# A minibinder against a bacterial ribosomal-protein-alanine N-acetyltransferase

The binder covers a surface of bacterial ribosomal-protein-alanine N-acetyltransferase that runs from an aromatic, hydrophobic patch, past a polar helix, to a recess lined by strands and loops. The 64-residue minibinder meets it with its first and third helices and its C-terminal tail.

Target sequence: MSIIWPIRKKVTQNKKTALLKNGEILILRRMELDDLPTIVELEHLIFPDPWSEDNFRHEITQNQFCLALVAEWQGEIVGYVISWLLGDEIRIANIAVSPLYRRLGIGKILLNTILDEGWQHGGRRAFLEVRRSNLAAIALYQKYGFRKVGVRKKYYRNGEDAILMEKQLSPDSENS

Starting binder: MKKVDDEFLFNLIFDASEEELKENKKLVKKLMKEVKKKDKELYKKLKIALMFIERREKYGIPNL

The predicted pose of the binder on its target:
């Protein structure tokens, strides 16, 4: 069944809050242009092949299918996520948590929030690619309800395969 | 355009090597010309697919 790929109004104009494991308040909000210098710094710290500032700018100003969030703790950006909603598929394009703020559940909160946002816009299945060698990330995504569904041979620049993972979304599930 | 559904289009964008992406770009452009006056909804989807193909050519692949 074909689903119309419409231009959508941004859904999140309000901040959302979540509780961290330490009891502190995490704020989830839309990524904005003023965030980009900080996000690019984090991107370079976290990834060996970081996205450019121009790439992030393109996504939030030009890509109508993009949902992009930042996580703030006490006014500091501590993580971010970018996804694309195409038809009923949510594709996670970038997700990162500052190394300084690991083990607080921020990654799970970011992922669940972006998937809930995608669901409200008609998303029903989520996909991501992860390096075959990144066993910790694969295990983490499996814990979040993703399952392996394919392999993309020589997907990464160094010739490494990607593992394609899928999560079926549900209105009754706590996007667990 | 019997088998040009969403899954087919997603595979042209996301399930492609760099070499296949070049061929997929040509195919999308060819299909756009063929359906422009025949199927407005497919034409719109093909334009979107082309945008994502061009995005991938310029900016690369996802970071997770």
């Amino acid at each position: 069944m074909s689903i119309i790929w419409p231009i959508r109004k941004k859904v999140t104009q309000n901040k959302k809050t979540a509780l961290l494991k330490n009891g502190e308040i995490l704020i989830l909000r839309r990524m904005e242009l003023d965030d980009l210098p900080t996000i690019v710094e984090l991107e370079h710290l976290i990834f060996p092949d970081p996205w450019s500032e121009d790439n992030f700018r393109h996504e939030i100003t030009q890509n109508q299918f993009c949902l992009a969030l930042v996580a703030e703790w006490q006014g500091e950006i501590v993580g971010y996520v970018i996804s694309w909603l195409l038809g009923d598929e949510i594709r996670i394009a970038n997700i990162a948590v500052s190394p300084l703020y690991r083990r607080l559940g921020i990654g799970k909160i970011l992922l669940n929030t972006i998937l809930d946002e995608g669901w409200q816009h008609g998303g029903r299945r989520a996909f991501l690619e992860v390096r075959r060698s990144n066993l910790a990330a694969i295990a983490l995504y499996q814990k979040y309800g993703f399952r392996k569904v394919g392999v993309r041979k020589k997907y990464y620049r160094n010739g490494e395969d990607a593992i394609l993972m899928e999560k079926q979304l549900s209105p009754d599930s706590e996007n667990s | 355009m019997k088998k040009v559904d969403d899954e087919f289009l997603f595979n042209l964008i996301f399930d492609a090597s760099e070499e296949e992406l070049k061929e997929n770009k040509k195919l999308v452009k060819k299909l756009m010309k063929e359906v422009k006056k025949k199927d407005k909804e497919l034409y719109k989807k093909l334009k979107i697919a082309l945008m994502f193909i061009e995005r991938r050519e310029k900016y690369g692949i996802p970071n997770l």

At the outset, binder F10, F14, I48 and F52 cover the patch formed by target W5, F65, W84 and L86. Binder R55 and Y59 face the helix carrying target D54, N55, H58 and E59. The tail, I61 to L64, reaches toward target W51, Y155 and the strand from I92 to I95.

All structures and binding changes here are computed predictions, not laboratory measurements. Each trial edits the baseline, the best binder so far.

## 1. I48W/F52Y

As a result of I48W/F52Y, much predicted affinity is lost. In the baseline, I48 rests on target W5 and F65, and F52 on target F65, W84 and L86. The variant cannot be placed reliably, so crowding by the larger side chains is only a possibility. The baseline stands.

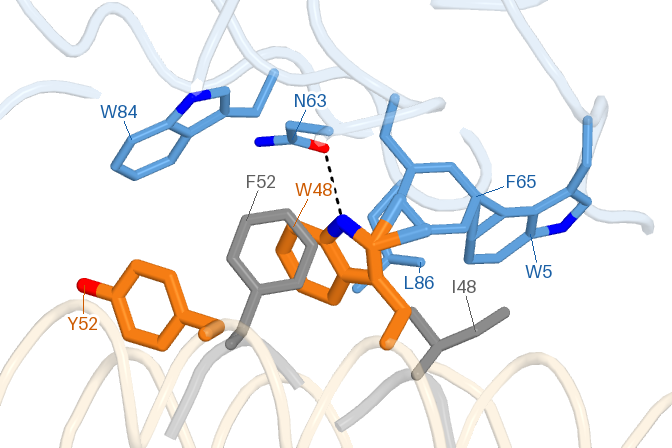
I48W/F52Y near target W5, F65, W84 and L86, with old side chains gray, new ones orange and target residues blue. Throughout, dashed lines are the polar contacts of just the one model drawn; the text goes by what most predictions agree on, which may be fewer bonds.

## 2. L9Q/F52M

Here is the call for L9Q/F52M: predicted binding is about flat. Methionine keeps target W84 and L86 but gives up F65, while binder positions 6, 9 and 10 all release target W5. Those contacts appear dispensable in this combination, and a flexible hydrophobe seems adequate at 52. Neither edit is carried forward.

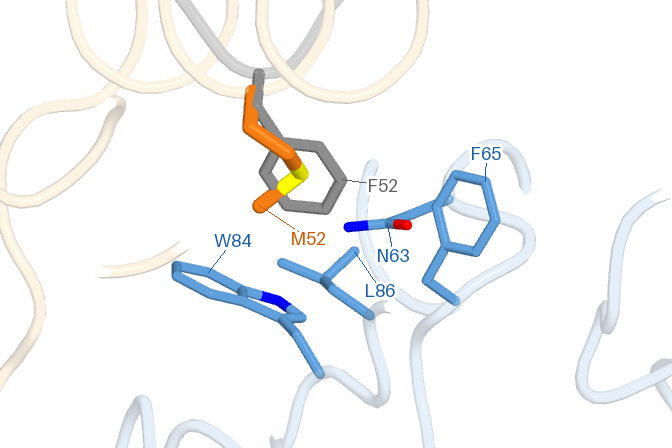
F52M beside target F65, W84 and L86.

## 3. I61F/N63T

Introduce I61F/N63T and what you get is a decline in predicted binding. Binder N63 originally hydrogen-bonds to target E43 and the backbone of D49, and pairs its own backbone with target A93 and I95. Threonine retains only the packing against target F47 and W51. Position 61 also loses its backbone bond to target W51. The lost hydrogen bonds plausibly explain the decline, and both edits are dropped.

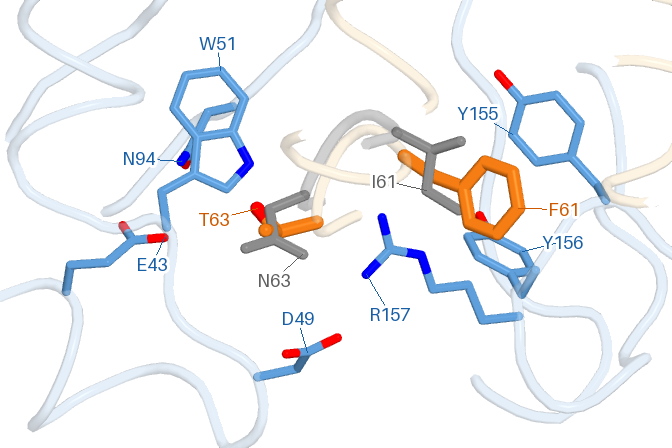
I61F/N63T among target E43, D49, W51, Y155 and Y156.

## 4. E41V/I61P

As a result of E41V/I61P, predicted affinity is gained. Valine packs against target I4, where glutamate has no lasting partner. Proline preserves the contacts with target W51, Y155 and Y156, and may stiffen the tail in its bound shape. Binder E18 and R56 pick up target R157 and Y155 respectively, although binder N63 loses its bond to target I95. Either edit could be responsible, and both enter the baseline.

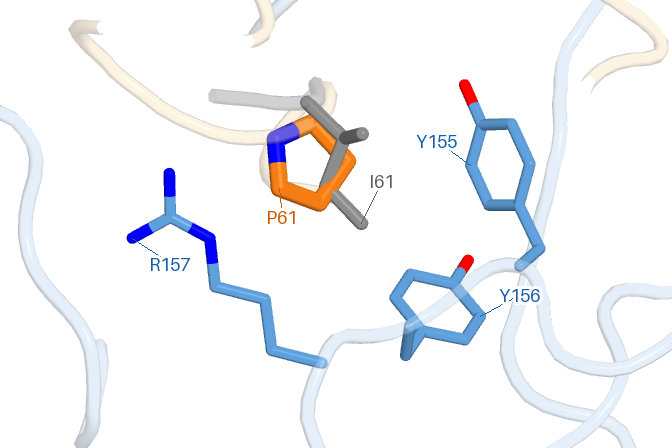
I61P beside target Y155, Y156 and R157.

## 5. K58E/N63T

The call for K58E/N63T is that predicted binding is sharply down. Binder K58 forms a salt bridge with target D54, which glutamate would be expected to repel, and threonine again removes the amide at 63. No dependable pose emerges to confirm either effect. The baseline is unchanged.

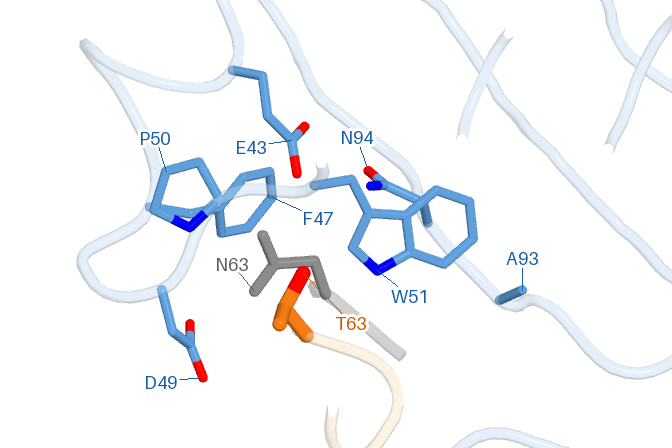
N63T near target E43, F47, D49 and W51.

## 6. F10Y/S17I

Introduce F10Y/S17I and modelled binding declines steeply. Baseline F10 lies against target W5, L86 and E89, and S17 against target K154. An added hydroxyl or a bulkier loop residue might fit poorly, but the variant's placement is too uncertain to tell. Both edits are set aside.

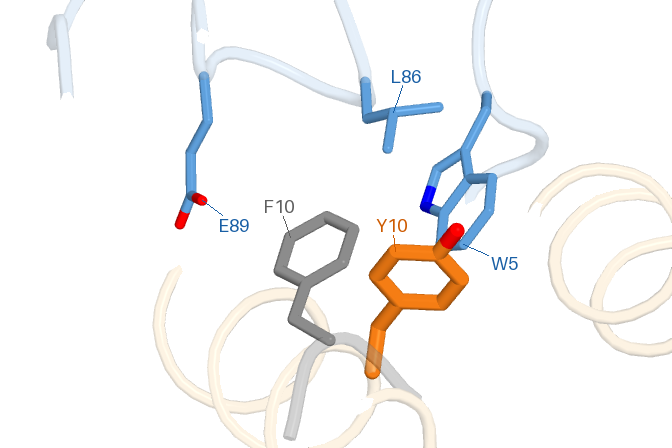
F10Y laid onto the baseline pose, with target W5, L86 and E89.

## 7. F14D/N63D

With F14D/N63D, a great deal of predicted affinity is lost. F14D removes a ring that covers target W84, L86 and R91, while N63D replaces a hydrogen-bond donor with a negative charge near target E43. Both look unfavorable chemically, though there is no trustworthy pose to check. The baseline holds.

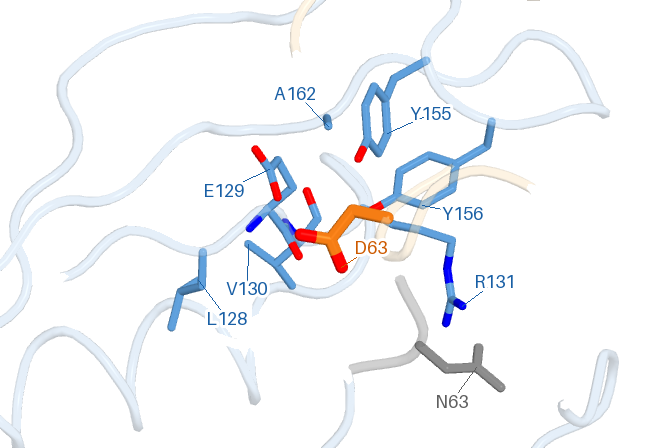
N63D laid onto the baseline pose, with target L128, E129, Y155 and Y156.

## 8. I48M/F52Y

Here is the call for I48M/F52Y: computed binding is far down. Methionine exchanges target W5 for L86, and binder L9 also leaves W5. Tyrosine hydrogen-bonds to the target's N63 but loses target F65. As in trial 1, the hydroxyl may disturb hydrophobic packing, but both trials also change position 48. Neither edit is kept.

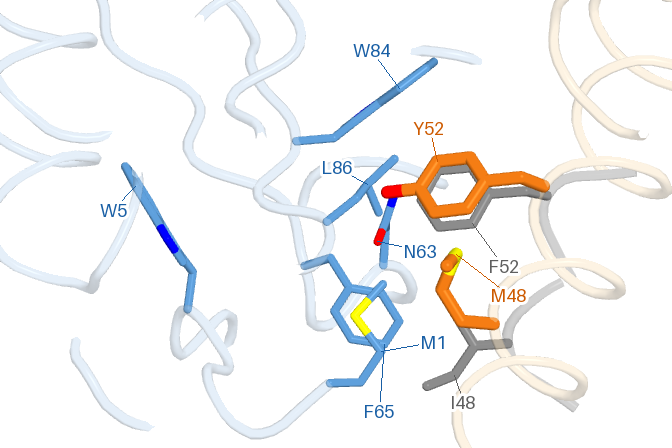
I48M/F52Y among target W5, N63, F65, W84 and L86.

## 9. M51H/R55I

Introduce M51H/R55I and what you get is weaker predicted binding. Arginine hydrogen-bonds to target N55, forms a salt bridge with E59 and leans on W84, whereas isoleucine meets only target H58. Position 51 merely grazes the target before and after, so losing the arginine is the likelier cause. The baseline remains.

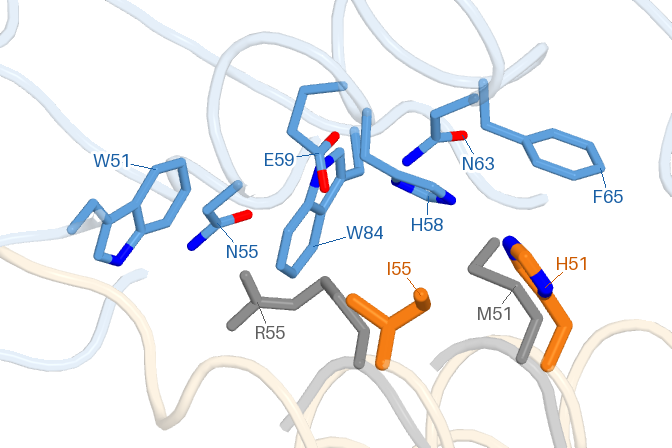
M51H/R55I near target N55, H58, E59 and W84.

## 10. I48W/Y59L

As a result of I48W/Y59L, predicted affinity falls sharply. Tryptophan still reaches target W5 and F65. Leucine lacks the tyrosine's hydrogen bond to target D54 and shifts toward W51, W84 and R157, while binder R55 and R56 lose hydrogen bonds of their own. This suggests a poorer seating of the third helix, to which either edit could contribute. Both are discarded.

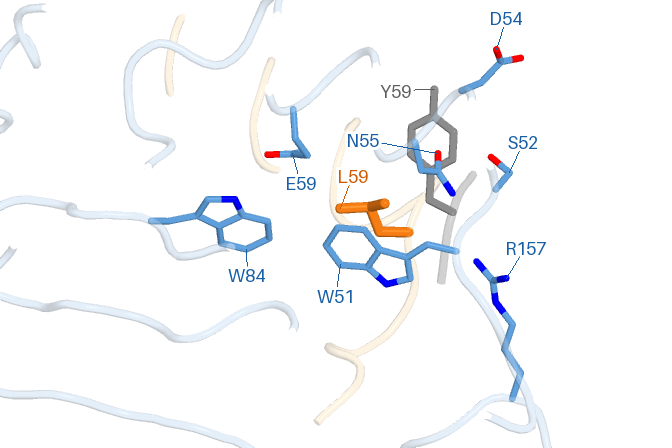
Y59L among target W51, D54, N55, W84 and R157.

## 11. D6G/L64F

For D6G/L64F, the call is a large drop in predicted binding. Glycine removes a side chain that engages target W5 and may loosen the first helix. Phenylalanine may crowd the space leucine occupies among target I92, A93, L128 and Y141. Without a reliable pose, both ideas remain conjecture. The baseline stays.

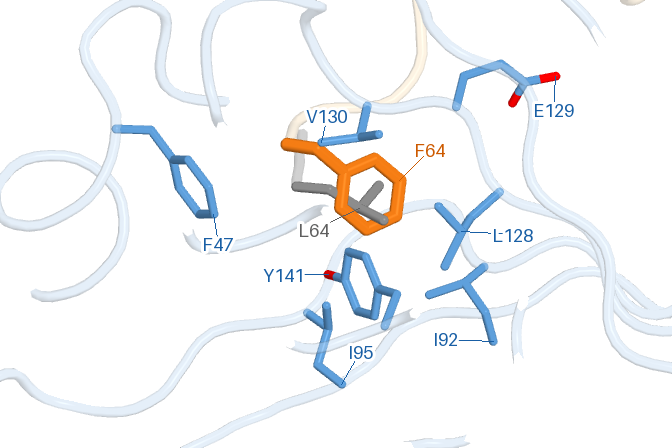
L64F near target I92, I95, L128 and Y141.

## 12. E18D/N63T

Introduce E18D/N63T and modelled binding declines. The shorter aspartate loses the salt bridge to target R157. Threonine hydrogen-bonds to target W51 but forfeits the bonds to E43, D49 and A93. N63T has now fared poorly with three different partner edits, which implicates it without isolating it. The pair is dropped.

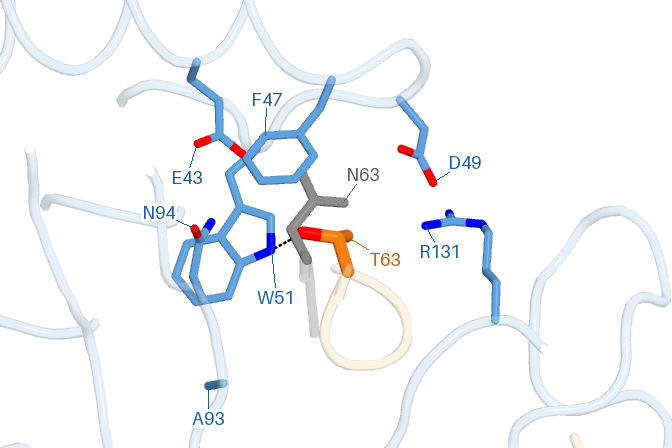
N63T beside target E43, D49, W51 and A93.

## 13. I13H/R56I

As a result of I13H/R56I, much computed affinity is lost. Position 13 goes from brushing target W5 to hydrogen-bonding with target R91, while binder D6 and L9 leave W5. Isoleucine loses the arginine's packing and hydrogen bond with target Y155. The new bond apparently cannot offset these changes, and the baseline stands.

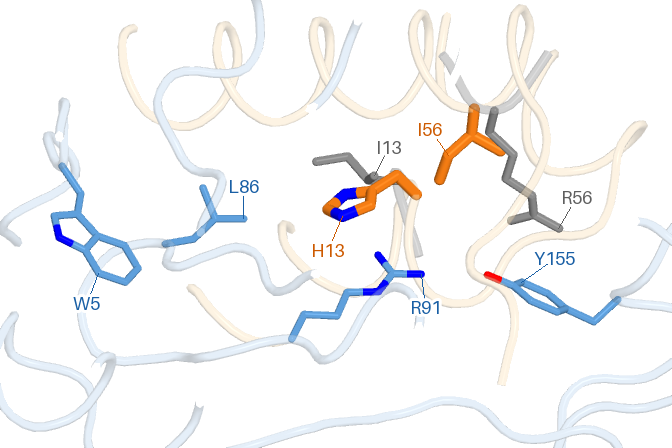
I13H/R56I with target W5, R91 and Y155.

## 14. D15S/L64A

Here is the call for D15S/L64A: predicted binding is strongly up. Serine trades a salt bridge with target R152 for a hydrogen bond. Alanine keeps only target I92 among the leucine's partners, yet binder N63 regains its backbone bond to target I95, and binder V41 adds target S2. A small terminal residue may let the tail settle against the strand, although the serine's share cannot be separated. Both edits join the baseline.

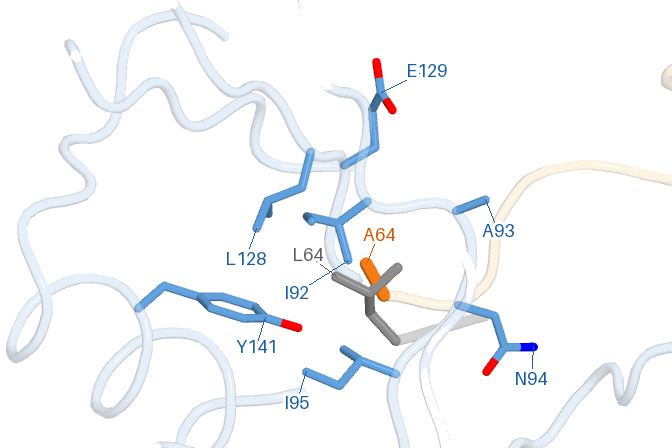
L64A among target I92, A93, I95, L128 and Y141.

## 15. P61F/A64K

Introduce P61F/A64K and what you get is a steep decline in predicted binding. Phenylalanine keeps the proline's partners, and lysine adds hydrogen bonds to the backbone of target I92 and E129, so their contacts do not explain the result. Burying a charge and freeing the tail are possible costs. Neither edit is retained.

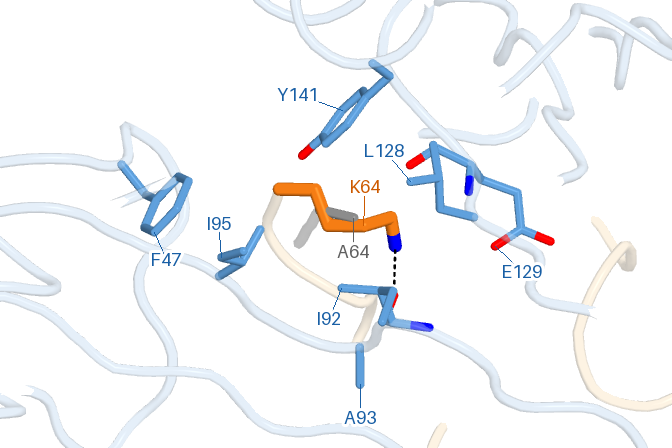
A64K near target I92, I95, L128 and E129.

## 16. F14L/N63F

With F14L/N63F, predicted affinity suffers a large loss. Leucine keeps target R91 but no longer reaches W84 or L86. Phenylalanine lies against target F47, W51 and Y156, but the bonds to E43, D49 and I95 disappear. Aromatic packing seems a poor substitute for that polar network. The baseline is unchanged.

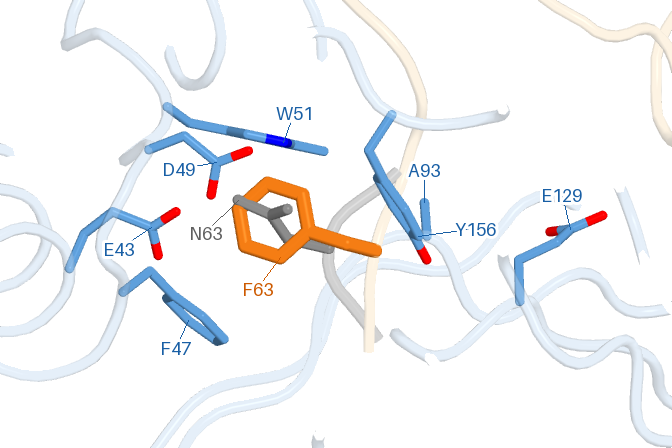
N63F among target E43, F47, D49, W51 and Y156.

## 17. F10D/F14H

The call for F10D/F14H is that modelled binding is down. Both new residues make polar contacts with target R91, but neither covers target L86. Aspartate also leaves target W5 and sits near the like charge of E89. Lost hydrophobic cover and repulsion probably outweigh the gains, and both edits are set aside.

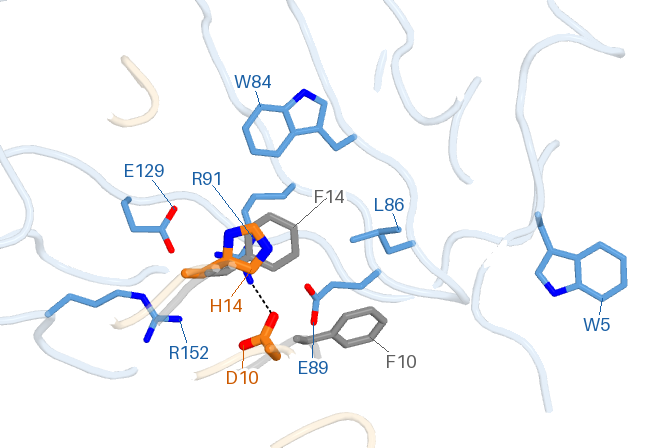
F10D/F14H beside target W5, W84, L86, E89 and R91.

## 18. F10Y/A64F

Introduce F10Y/A64F and predicted binding falls far. Tyrosine hydrogen-bonds to target E89 and R91 but leaves W5 and L86. Phenylalanine meets target I95 and Y141 instead of I92. Each edit has appeared in an earlier large loss, so both are suspect. The baseline holds.

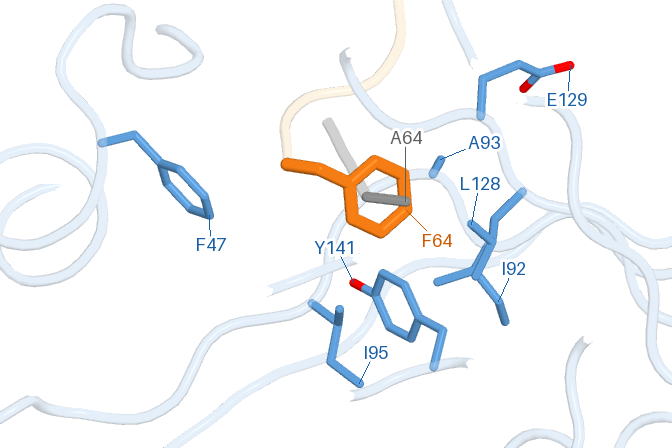
A64F near target I92, I95 and Y141.

## The resulting design

The best design comes from trial 14 and carries D15S/E41V/I61P/L64A. It is predicted to bind far better than the starting binder, with a confidently modelled interface.

Final binder: MKKVDDEFLFNLIFSASEEELKENKKLVKKLMKEVKKKDKVLYKKLKIALMFIERREKYGPPNA

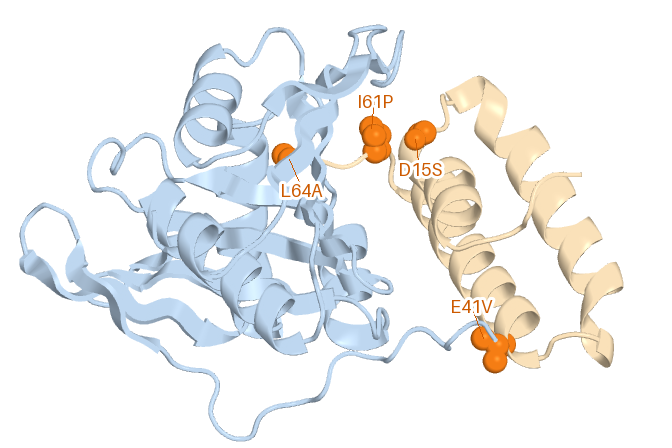
The final complex, with the target pale blue, the binder pale orange and side chains that differ from the start as orange spheres.

## What this target wants

Because every trial pairs two edits, preferences at single positions are inferences.

Over target W5, F65, W84 and L86, the predictions favor hydrophobic cover: phenylalanine at binder positions 10 and 14, isoleucine at 48, and phenylalanine or methionine at 52. They disfavor tyrosine at 10 or 52, methionine or tryptophan at 48, and smaller or polar residues at 10 and 14, even when new hydrogen bonds form.

Around that patch, they favor keeping long polar side chains: binder R55, K58 and Y59 against the target's polar helix, and binder R56 and E18 near target Y155 and R157. Binder S15 and V41 appear to suit target R152 and I4 respectively.

In the binder's tail, they favor proline at 61, asparagine at 63 to bond with target E43 and the D49 backbone, and a small residue at 64. Replacing that asparagine, or placing phenylalanine at 61 or a bulky or charged side chain at 64, consistently accompanies weaker predicted binding.